Nanobody design against Cas2

The target is the bacterial CRISPR-associated endoribonuclease Cas2. The site on it spans a helical surface rich in charged side chains and the neighbouring strands and loops, which present methionine, valine and tyrosine.

Target sequence: MRDLILNKYELMWMMVLFDLPVIEKKERKDATEFRKFLLDNGFSMVQYSIYTKLFSGKDACEKYYKMIHDNLPTKGKVDIITITDRQYGNIISYNAGEKRQKKQPEQFLLF

Starting nanobody (VHH): QVQLVESGGGPVEAGGSLRLSCAASGRDFNAYIIAWFRQAPGKEREFLSVLYWQDGSTSIADSVKGRFTMSRDPAKITVYLQMNGLKPEDTAVYYCAAGLAEPHPPYTEADIYDDWGQGTQVTVSS

The two are predicted to dock like this:
């Protein structure tokens, strides 16, 4: 009884992961269009090639699978992972290289 | 739709300082880079600086290093270009531009920026 009601309203995260070629100018424009398409449809960038959106349940996700399939770029790889909000909250994140990976323009400019 | 509005241009004496502002709206800018360019009459558009909204990091062109700095106010969704030690050669229309972030963008190239402000005139008198 309780499980049936909770399953209808289980929050889901759709995660879109991609690796798109950007060597040619046309490829770069196609990649930009895909990023813009995701943003226009309520996705948020969490990493440069990982976009996520929260859904009210798994039925809401089905419309978006089809929509993304219909708007795929012509080249590259796109993976879609859908997980529960509990699973999303359990993601382990590390920022160990934050200072080392970031160019420090102010520090360089002081020299 | 991204909207960008520059302000703060005008006349200034050589050696003086000026701070340009670019107010941004219409999107969540976390996925964006914002750049300053300038164009003097009869010359090609010149890259000056870029800011990555995700972490606030900046890069600045060698031609203006030590004189110009870029910064932001996240609450106002505004970027700034602080220009010190201005010279007559800095006379130009200054533009801000927005493009989507990617791992290694060719951020000095104007054609990766889809959205541009109207420009603000800076005139440096001798």
């Amino acid at each position: 009884m309780r499980d049936l009601i909770l399953n209808k309203y289980e929050l889901m995260w759709m995660m879109v992961l991609f690796d798109l070629p950007v060597i040619e100018k046309k490829e770069r424009k196609d990649a930009t269009e895909f990023r813009k398409f995701l943003l226009d449809n309520g996705f948020s960038m969490v990493q440069y090639s990982i976009y996520t959106k929260l859904f009210s349940g798994k039925d809401a996700c089905e419309k978006y699978y089809k929509m993304i399939h219909d708007n795929l770029p012509t080249k590259g790889k796109v993976d879609i992972i859908t997980i529960t909000d509990r699973q999303y909250g359990n993601i382990i994140s590390y920022n160990a290289g934050e200072k080392r990976q970031k160019k420090q323009p102010e520090q360089f400019l002081l020299f | 739709q991204v909207q960008l509005v520059e302000s703060g241009g005008g006349p200034v004496e050589a050696g003086g300082s000026l701070r340009l502002s670019c107010a941004a709206s219409g999107r969540d800018f976390n996925a964006y880079i914002i750049a300053w360019f300038r164009q003097a009459p009869g010359k090609e558009r010149e890259f000056l600086s870029v800011l990555y909204w995700q972490d606030g990091s900046t890069s600045i062109a060698d031609s203006v290093k030590g004189r110009f700095t870029m910064s932001r106010d996240p609450a106002k969704i505004t970027v700034y270009l602080q220009m010190n030690g201005l010279k007559p050669e800095d006379t130009a229309v200054y533009y801000c531009a927005a493009g989507l972030a990617e791992p290694h963008p060719p951020y000095t190239e104007a054609d990766i920026y889809d959205d541009w402000g109207q420009g603000t005139q800076v005139t440096v008198s001798s």

All structures and outcomes here are computed predictions, and none comes from an assay. Numbering runs sequentially along each chain, without an antibody scheme. Every swap is made in the binder, on the best design so far, called the incumbent.

Round 1 tries Q54F in CDR2, where Gln54 rests against target Met45. The swap is predicted to be neutral and is not kept. The pose shifts and Phe54 spreads over target Met45, Val46, Gln47 and Tyr48, so wider coverage alone seems insufficient.

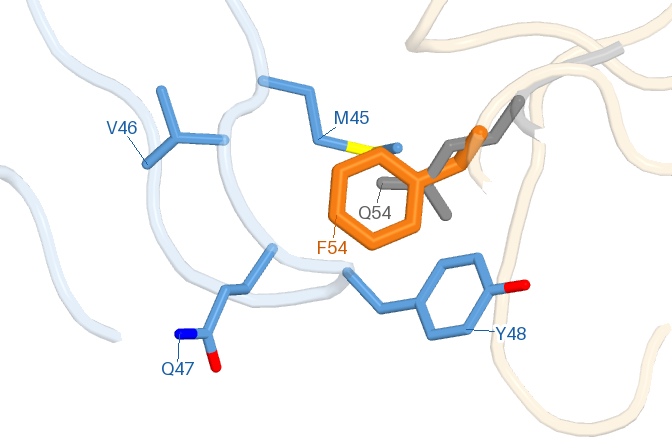
Q54F, with the old side chain gray, the new one orange, and target Met45, Val46, Gln47 and Tyr48 blue. Only one of the repeated predictions is pictured each time, with dashes for its possible hydrogen bonds; only those that persist from model to model count as bonds in the text.

Round 2 tries Y52F/Q54F/I112Y. Binder Tyr52 grazes target Tyr48, Gln54 lies on target Met45, and Ile112 grazes target Arg28. The variant ranks higher and becomes the incumbent. Phe54 covers the same patch as in round 1, Phe52 remains marginal, and Tyr112 finds no stable partner. Binder Arg27, Asn30 and Leu100 lose contacts with target Asp40, Met45 and Arg35, respectively. Since Q54F alone is neutral, the other swaps probably contribute, though the contacts do not show how.

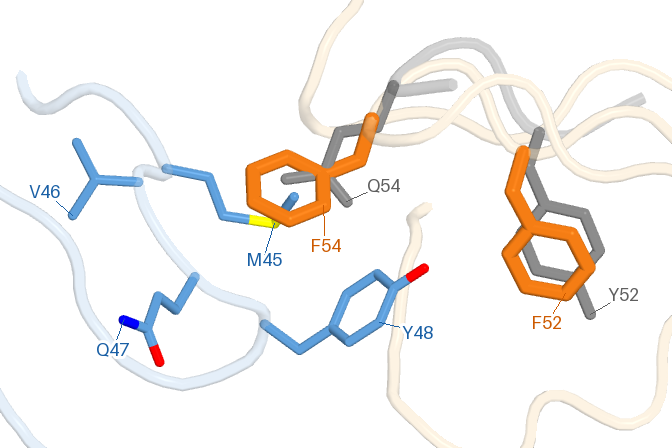
Y52F/Q54F beside target Met45, Val46, Gln47 and Tyr48.

Round 3 makes A31W/L100M/P106H. Binder Ala31 sits against target Leu39 and Met45, Leu100 against target Lys36, and Pro106 against target Arg28. It ranks far lower, and the binder can no longer be placed reliably. Tryptophan may overfill the space at position 31, but any of the swaps could be responsible.

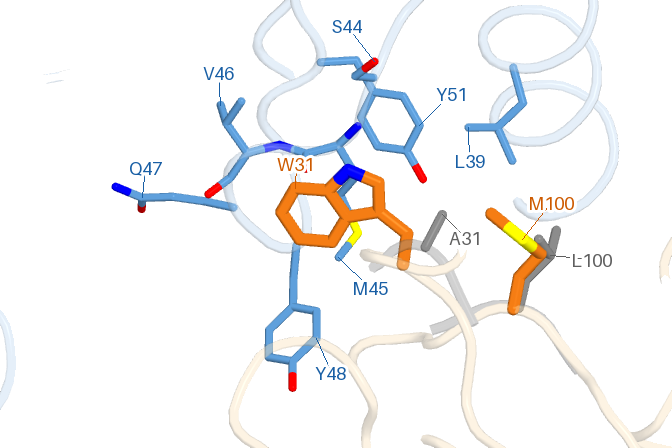
A31W/L100M laid onto the incumbent's pose, near target Leu39, Met45, Tyr48 and Tyr51.

Round 4 brings A101Y/E102Q/P106Y to CDR3. Ala101 touches target Met45 and Tyr48, and its backbone hydrogen-bonds to target Arg35. Glu102 forms a salt bridge with target Arg28, on which Pro106 also leans. The variant comes out behind in the prediction. Gln102 hydrogen-bonds to target Thr32 and the Arg28 backbone, Tyr106 stays on that arginine, and the contacts lost in round 2 return. However, Tyr101 leaves target Met45 and binder Pro103 leaves target Tyr48, suggesting a less snug loop.

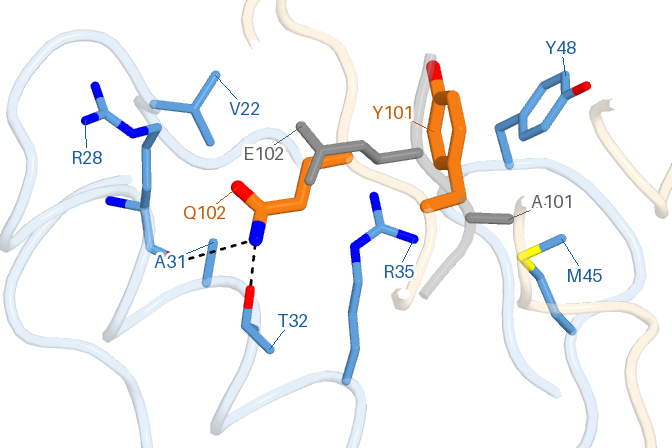
A101Y/E102Q with target Arg28, Thr32, Arg35, Met45 and Tyr48.

Round 5 tries G99H/H104N/A110S. Binder Gly99 and Ala110 have no lasting target contact, and His104 only brushes target Arg28. The set is predicted to be beneficial and is carried forward. In a shifted pose, His99 meets target Thr32 and Leu100 gains target Arg35 and Leu39, while Asn104 and Ser110 remain unengaged. Better packing along the helix is a plausible cause, although no swap is isolated.

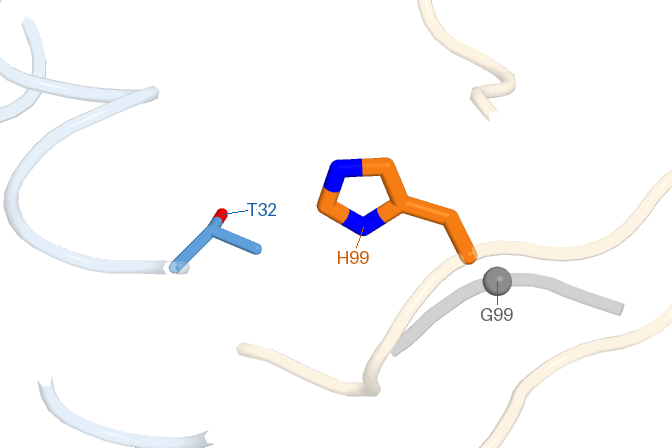
G99H next to target Thr32.

Round 6 applies H99Y to that histidine on target Thr32. The swap is expected to hurt badly. The binder moves, and Tyr99 only skims target Arg28 and Thr32. The larger ring probably cannot settle where histidine does.

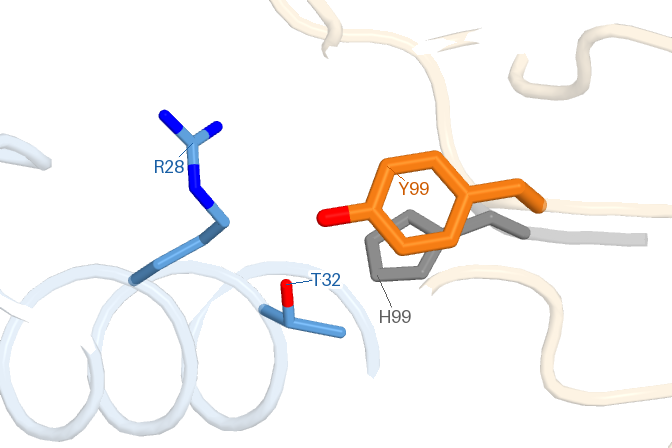
H99Y with target Arg28 and Thr32.

Round 7 tries L100S, where Leu100 lies across target Arg35, Lys36 and Leu39. It ranks far worse. Ser100 touches and hydrogen-bonds to target Arg35, but the pose shifts, parting binder Phe54 from target Tyr48 and breaking the Glu102 salt bridge. New contacts, here and nearby, apparently cannot replace nonpolar packing on the helix.

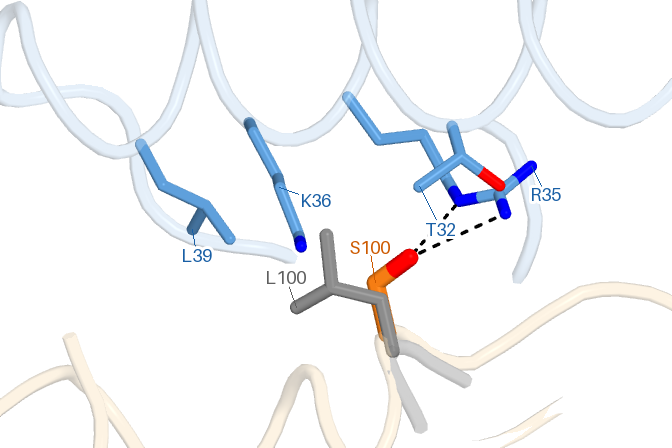
L100S with target Thr32, Arg35, Lys36 and Leu39.

Round 8 combines D28F/H99L/E102Q. Binder Asp28 touches target Leu39, His99 touches target Thr32, and Glu102 pairs with target Arg28. The prediction puts the variant far behind. With the pose altered, Phe28 still meets target Leu39, Leu99 has no steady partner, and Gln102 holds target Arg28 by a hydrogen bond. Losing histidine may be costly, as in round 6, but the effects cannot be separated.

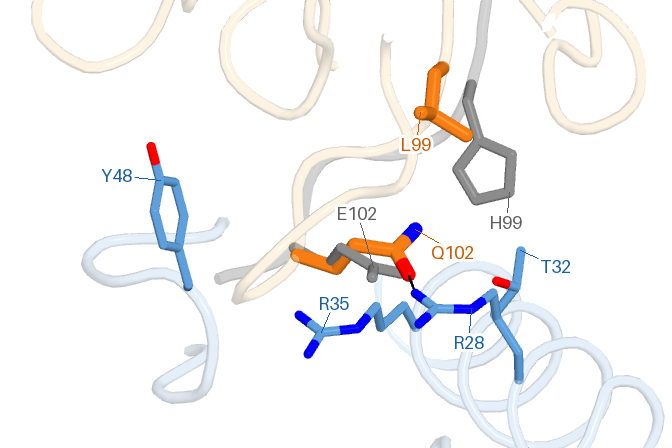
H99L/E102Q with target Arg28, Thr32, Arg35 and Tyr48.

Round 9 makes A31L/L100I/P106A. Binder Ala31 contacts target Leu39 and Met45, Leu100 covers target Arg35, Lys36 and Leu39, and Pro106 contacts target Arg28. The design ranks far lower, with no dependable pose. As in round 3, enlarging Ala31 is a suspect, but both rounds also alter positions 100 and 106.

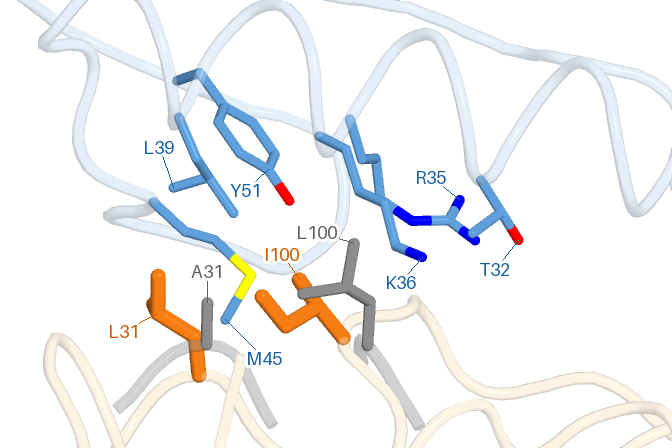
A31L/L100I with target Arg35, Lys36, Leu39 and Met45.

Round 10 tries F29L in CDR1, where Phe29 has no consistent target contact. The ranking is about level, and the incumbent stays. Leu29 makes none either, which probably explains the indifference.

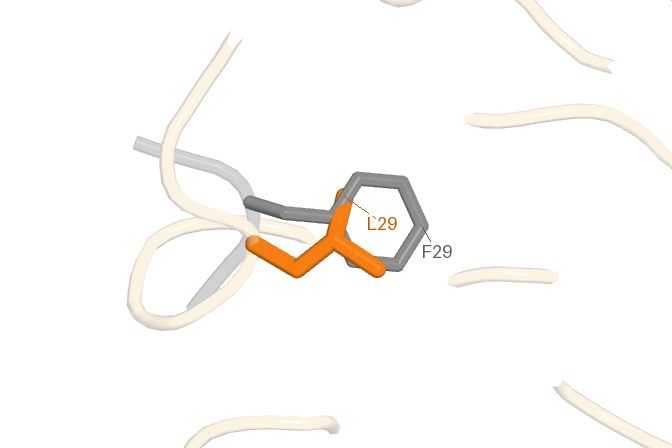
F29L, with no target residue near enough to draw.

Round 11 tests A101F, replacing the alanine against target Met45 and Tyr48. It is predicted to be strongly deleterious. Phe101 keeps the backbone hydrogen bond to target Arg35 but loses target Met45. As the pose shifts, target Tyr48 gains a hydrogen bond from binder Asp55 and loses binder Pro103. Together with round 4, this suggests that an aromatic ring is too bulky here.

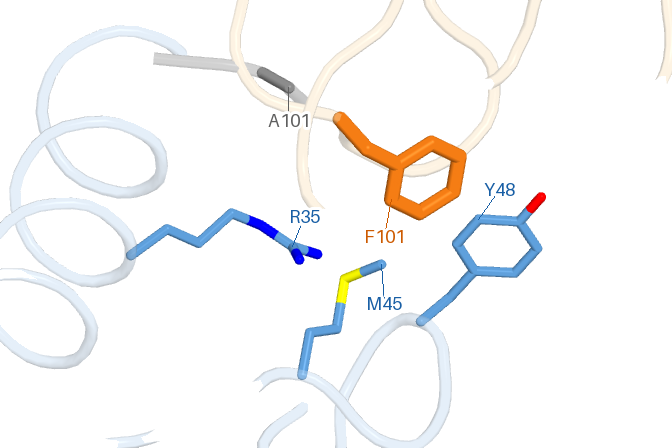
A101F with target Arg35, Met45 and Tyr48.

Round 12 tries R27H/D28W/F54I. In the incumbent, Arg27 forms a salt bridge with target Asp40, Asp28 touches target Leu39, and Phe54 spans target Met45 through Tyr48. The variant ranks lower. The binder shifts, His27 scarcely reaches target Asp40, Trp28 disengages, and Ile54 retains only target Met45. Binder Phe29 picks up target Leu39, which seemingly cannot offset the lost charge pair and aromatic coverage.

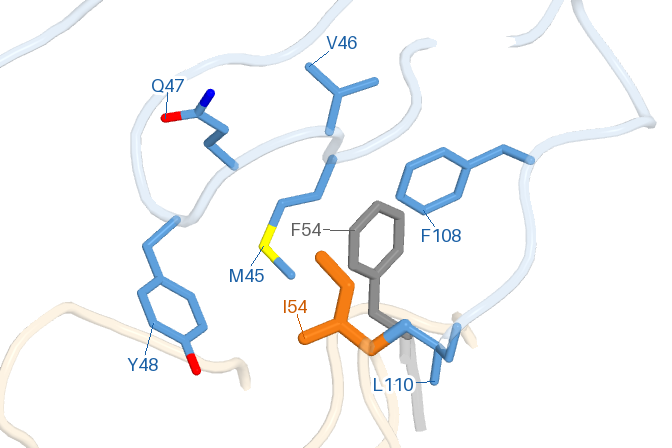
F54I with target Met45 through Tyr48, Phe108 and Leu110.

Round 13 makes E102L at the glutamate paired with target Arg28. The prediction is neutral, so Glu102 stays. In an adjusted pose, Leu102 lies against target Arg28, Ala31 and Arg35, so nonpolar packing may compensate for the salt bridge. Binder Ala101 and Pro103 lose target Met45 and Tyr48, respectively, so those losses alone may not explain rounds 4 and 11.

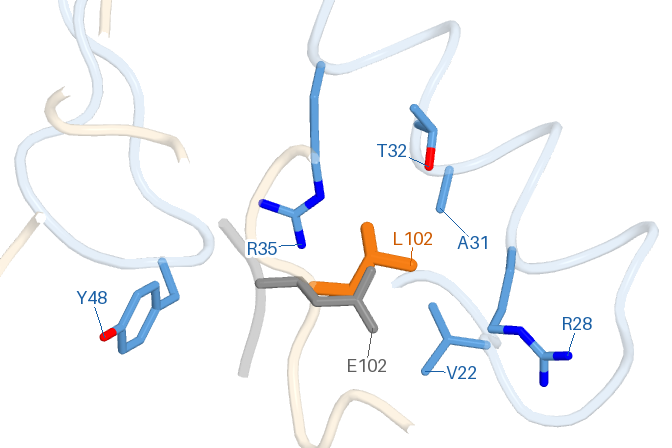
E102L with target Arg28, Ala31, Thr32 and Arg35.

Round 14 tries L100V at the leucine on target Arg35, Lys36 and Leu39. It comes out ahead in the prediction and becomes the incumbent. The pose shifts, with Val100 against target Thr32 and Arg35. A compact side chain may seat the loop better while retaining the nonpolar character that serine lacks.

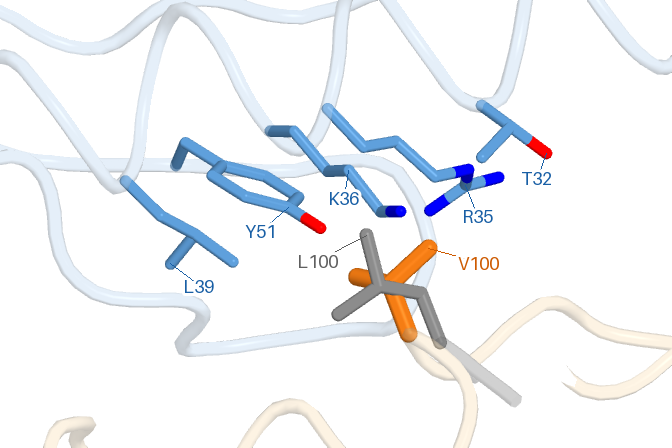
L100V with target Thr32, Arg35, Lys36, Leu39 and Tyr51.

Round 15 combines N104Y/Y112R/D114N. Binder Asn104 now grazes target Arg28, Tyr112 rests on it, and Asp114 forms a salt bridge with target Lys36. The set is expected to hurt greatly. Tyr104 and Arg112 have no stable contacts, Asn114 hardly reaches the lysine, and binder Glu102 trades its salt bridge for a hydrogen bond to target Thr32. Binder Phe54 also loses target Tyr48. A more positive loop probably suits this basic helix poorly.

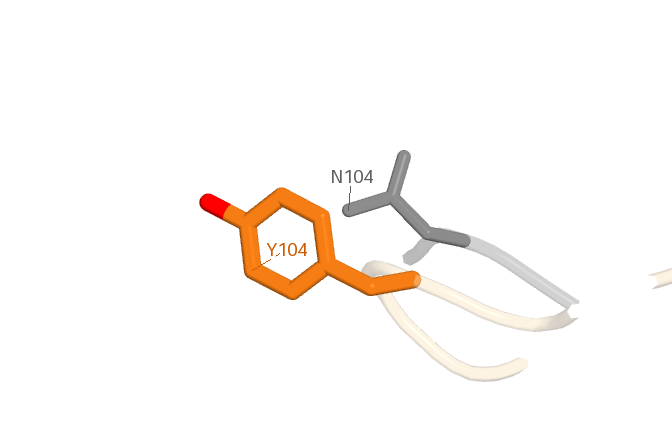
N104Y, with no target residue close enough to show.

Round 16 tries E102R, again at the partner of target Arg28. It ranks far worse, and no trustworthy pose emerges. Since leucine is tolerated here, repulsion from target Arg28 and Arg35 is a likelier cause than the missing salt bridge alone.

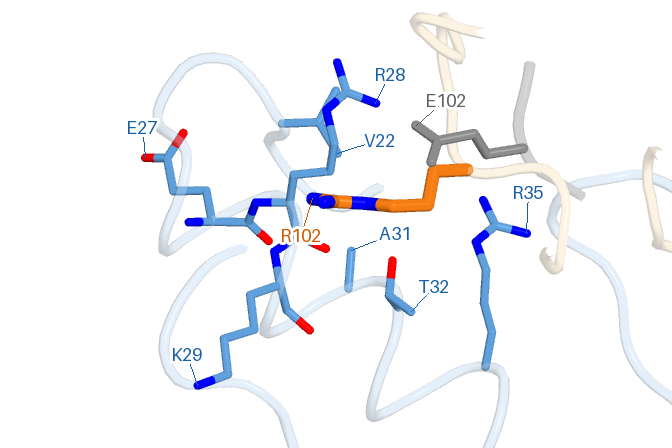
E102R laid onto the incumbent's pose, near target Arg28, Lys29, Thr32 and Arg35.

The best design is that of round 14, carrying Y52F/Q54F/G99H/L100V/H104N/A110S/I112Y. It ranks far higher than the start, and its interface is predicted with confidence.

Final sequence: QVQLVESGGGPVEAGGSLRLSCAASGRDFNAYIIAWFRQAPGKEREFLSVLFWFDGSTSIADSVKGRFTMSRDPAKITVYLQMNGLKPEDTAVYYCAAHVAEPNPPYTESDYYDDWGQGTQVTVSS

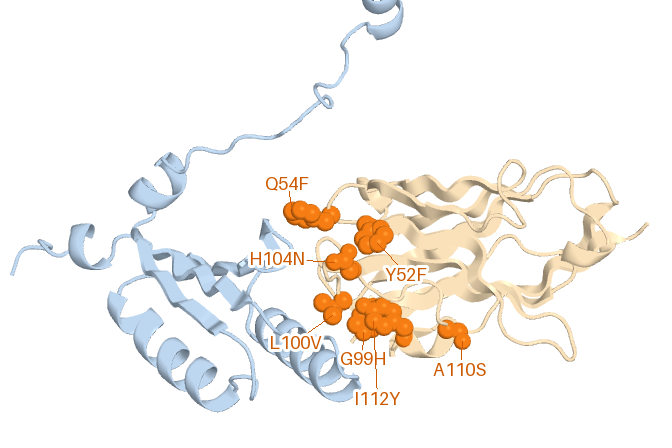
The final complex, with the target pale blue, the binder pale orange, and side chains that differ from the start as orange spheres.

The predictions favor a closely fitted CDR3: histidine at 99 against target Thr32, compact nonpolar valine at 100 against target Thr32 and Arg35, and alanine at 101 against target Met45 and Tyr48. Binder Glu102, Pro106 and Tyr112 gather around target Arg28, although leucine serves about equally at 102, and Pro103 rests on target Tyr48. Binder Asp114 and Arg27 complement the charges of target Lys36 and Asp40. Around target Met45, the favored design has a small Ala31, an aromatic Phe54 and a hydrogen bond from Asn30 to the target backbone. Support is firmest at positions 99 to 102, where single swaps change the ranking.

The predictions disfavor tyrosine at 99, serine at 100, aromatic bulk at 101 and positive charge at 102. Less certainly, because the swaps come in groups, they also argue against enlarging binder Ala31 or making the rest of CDR3 more positive.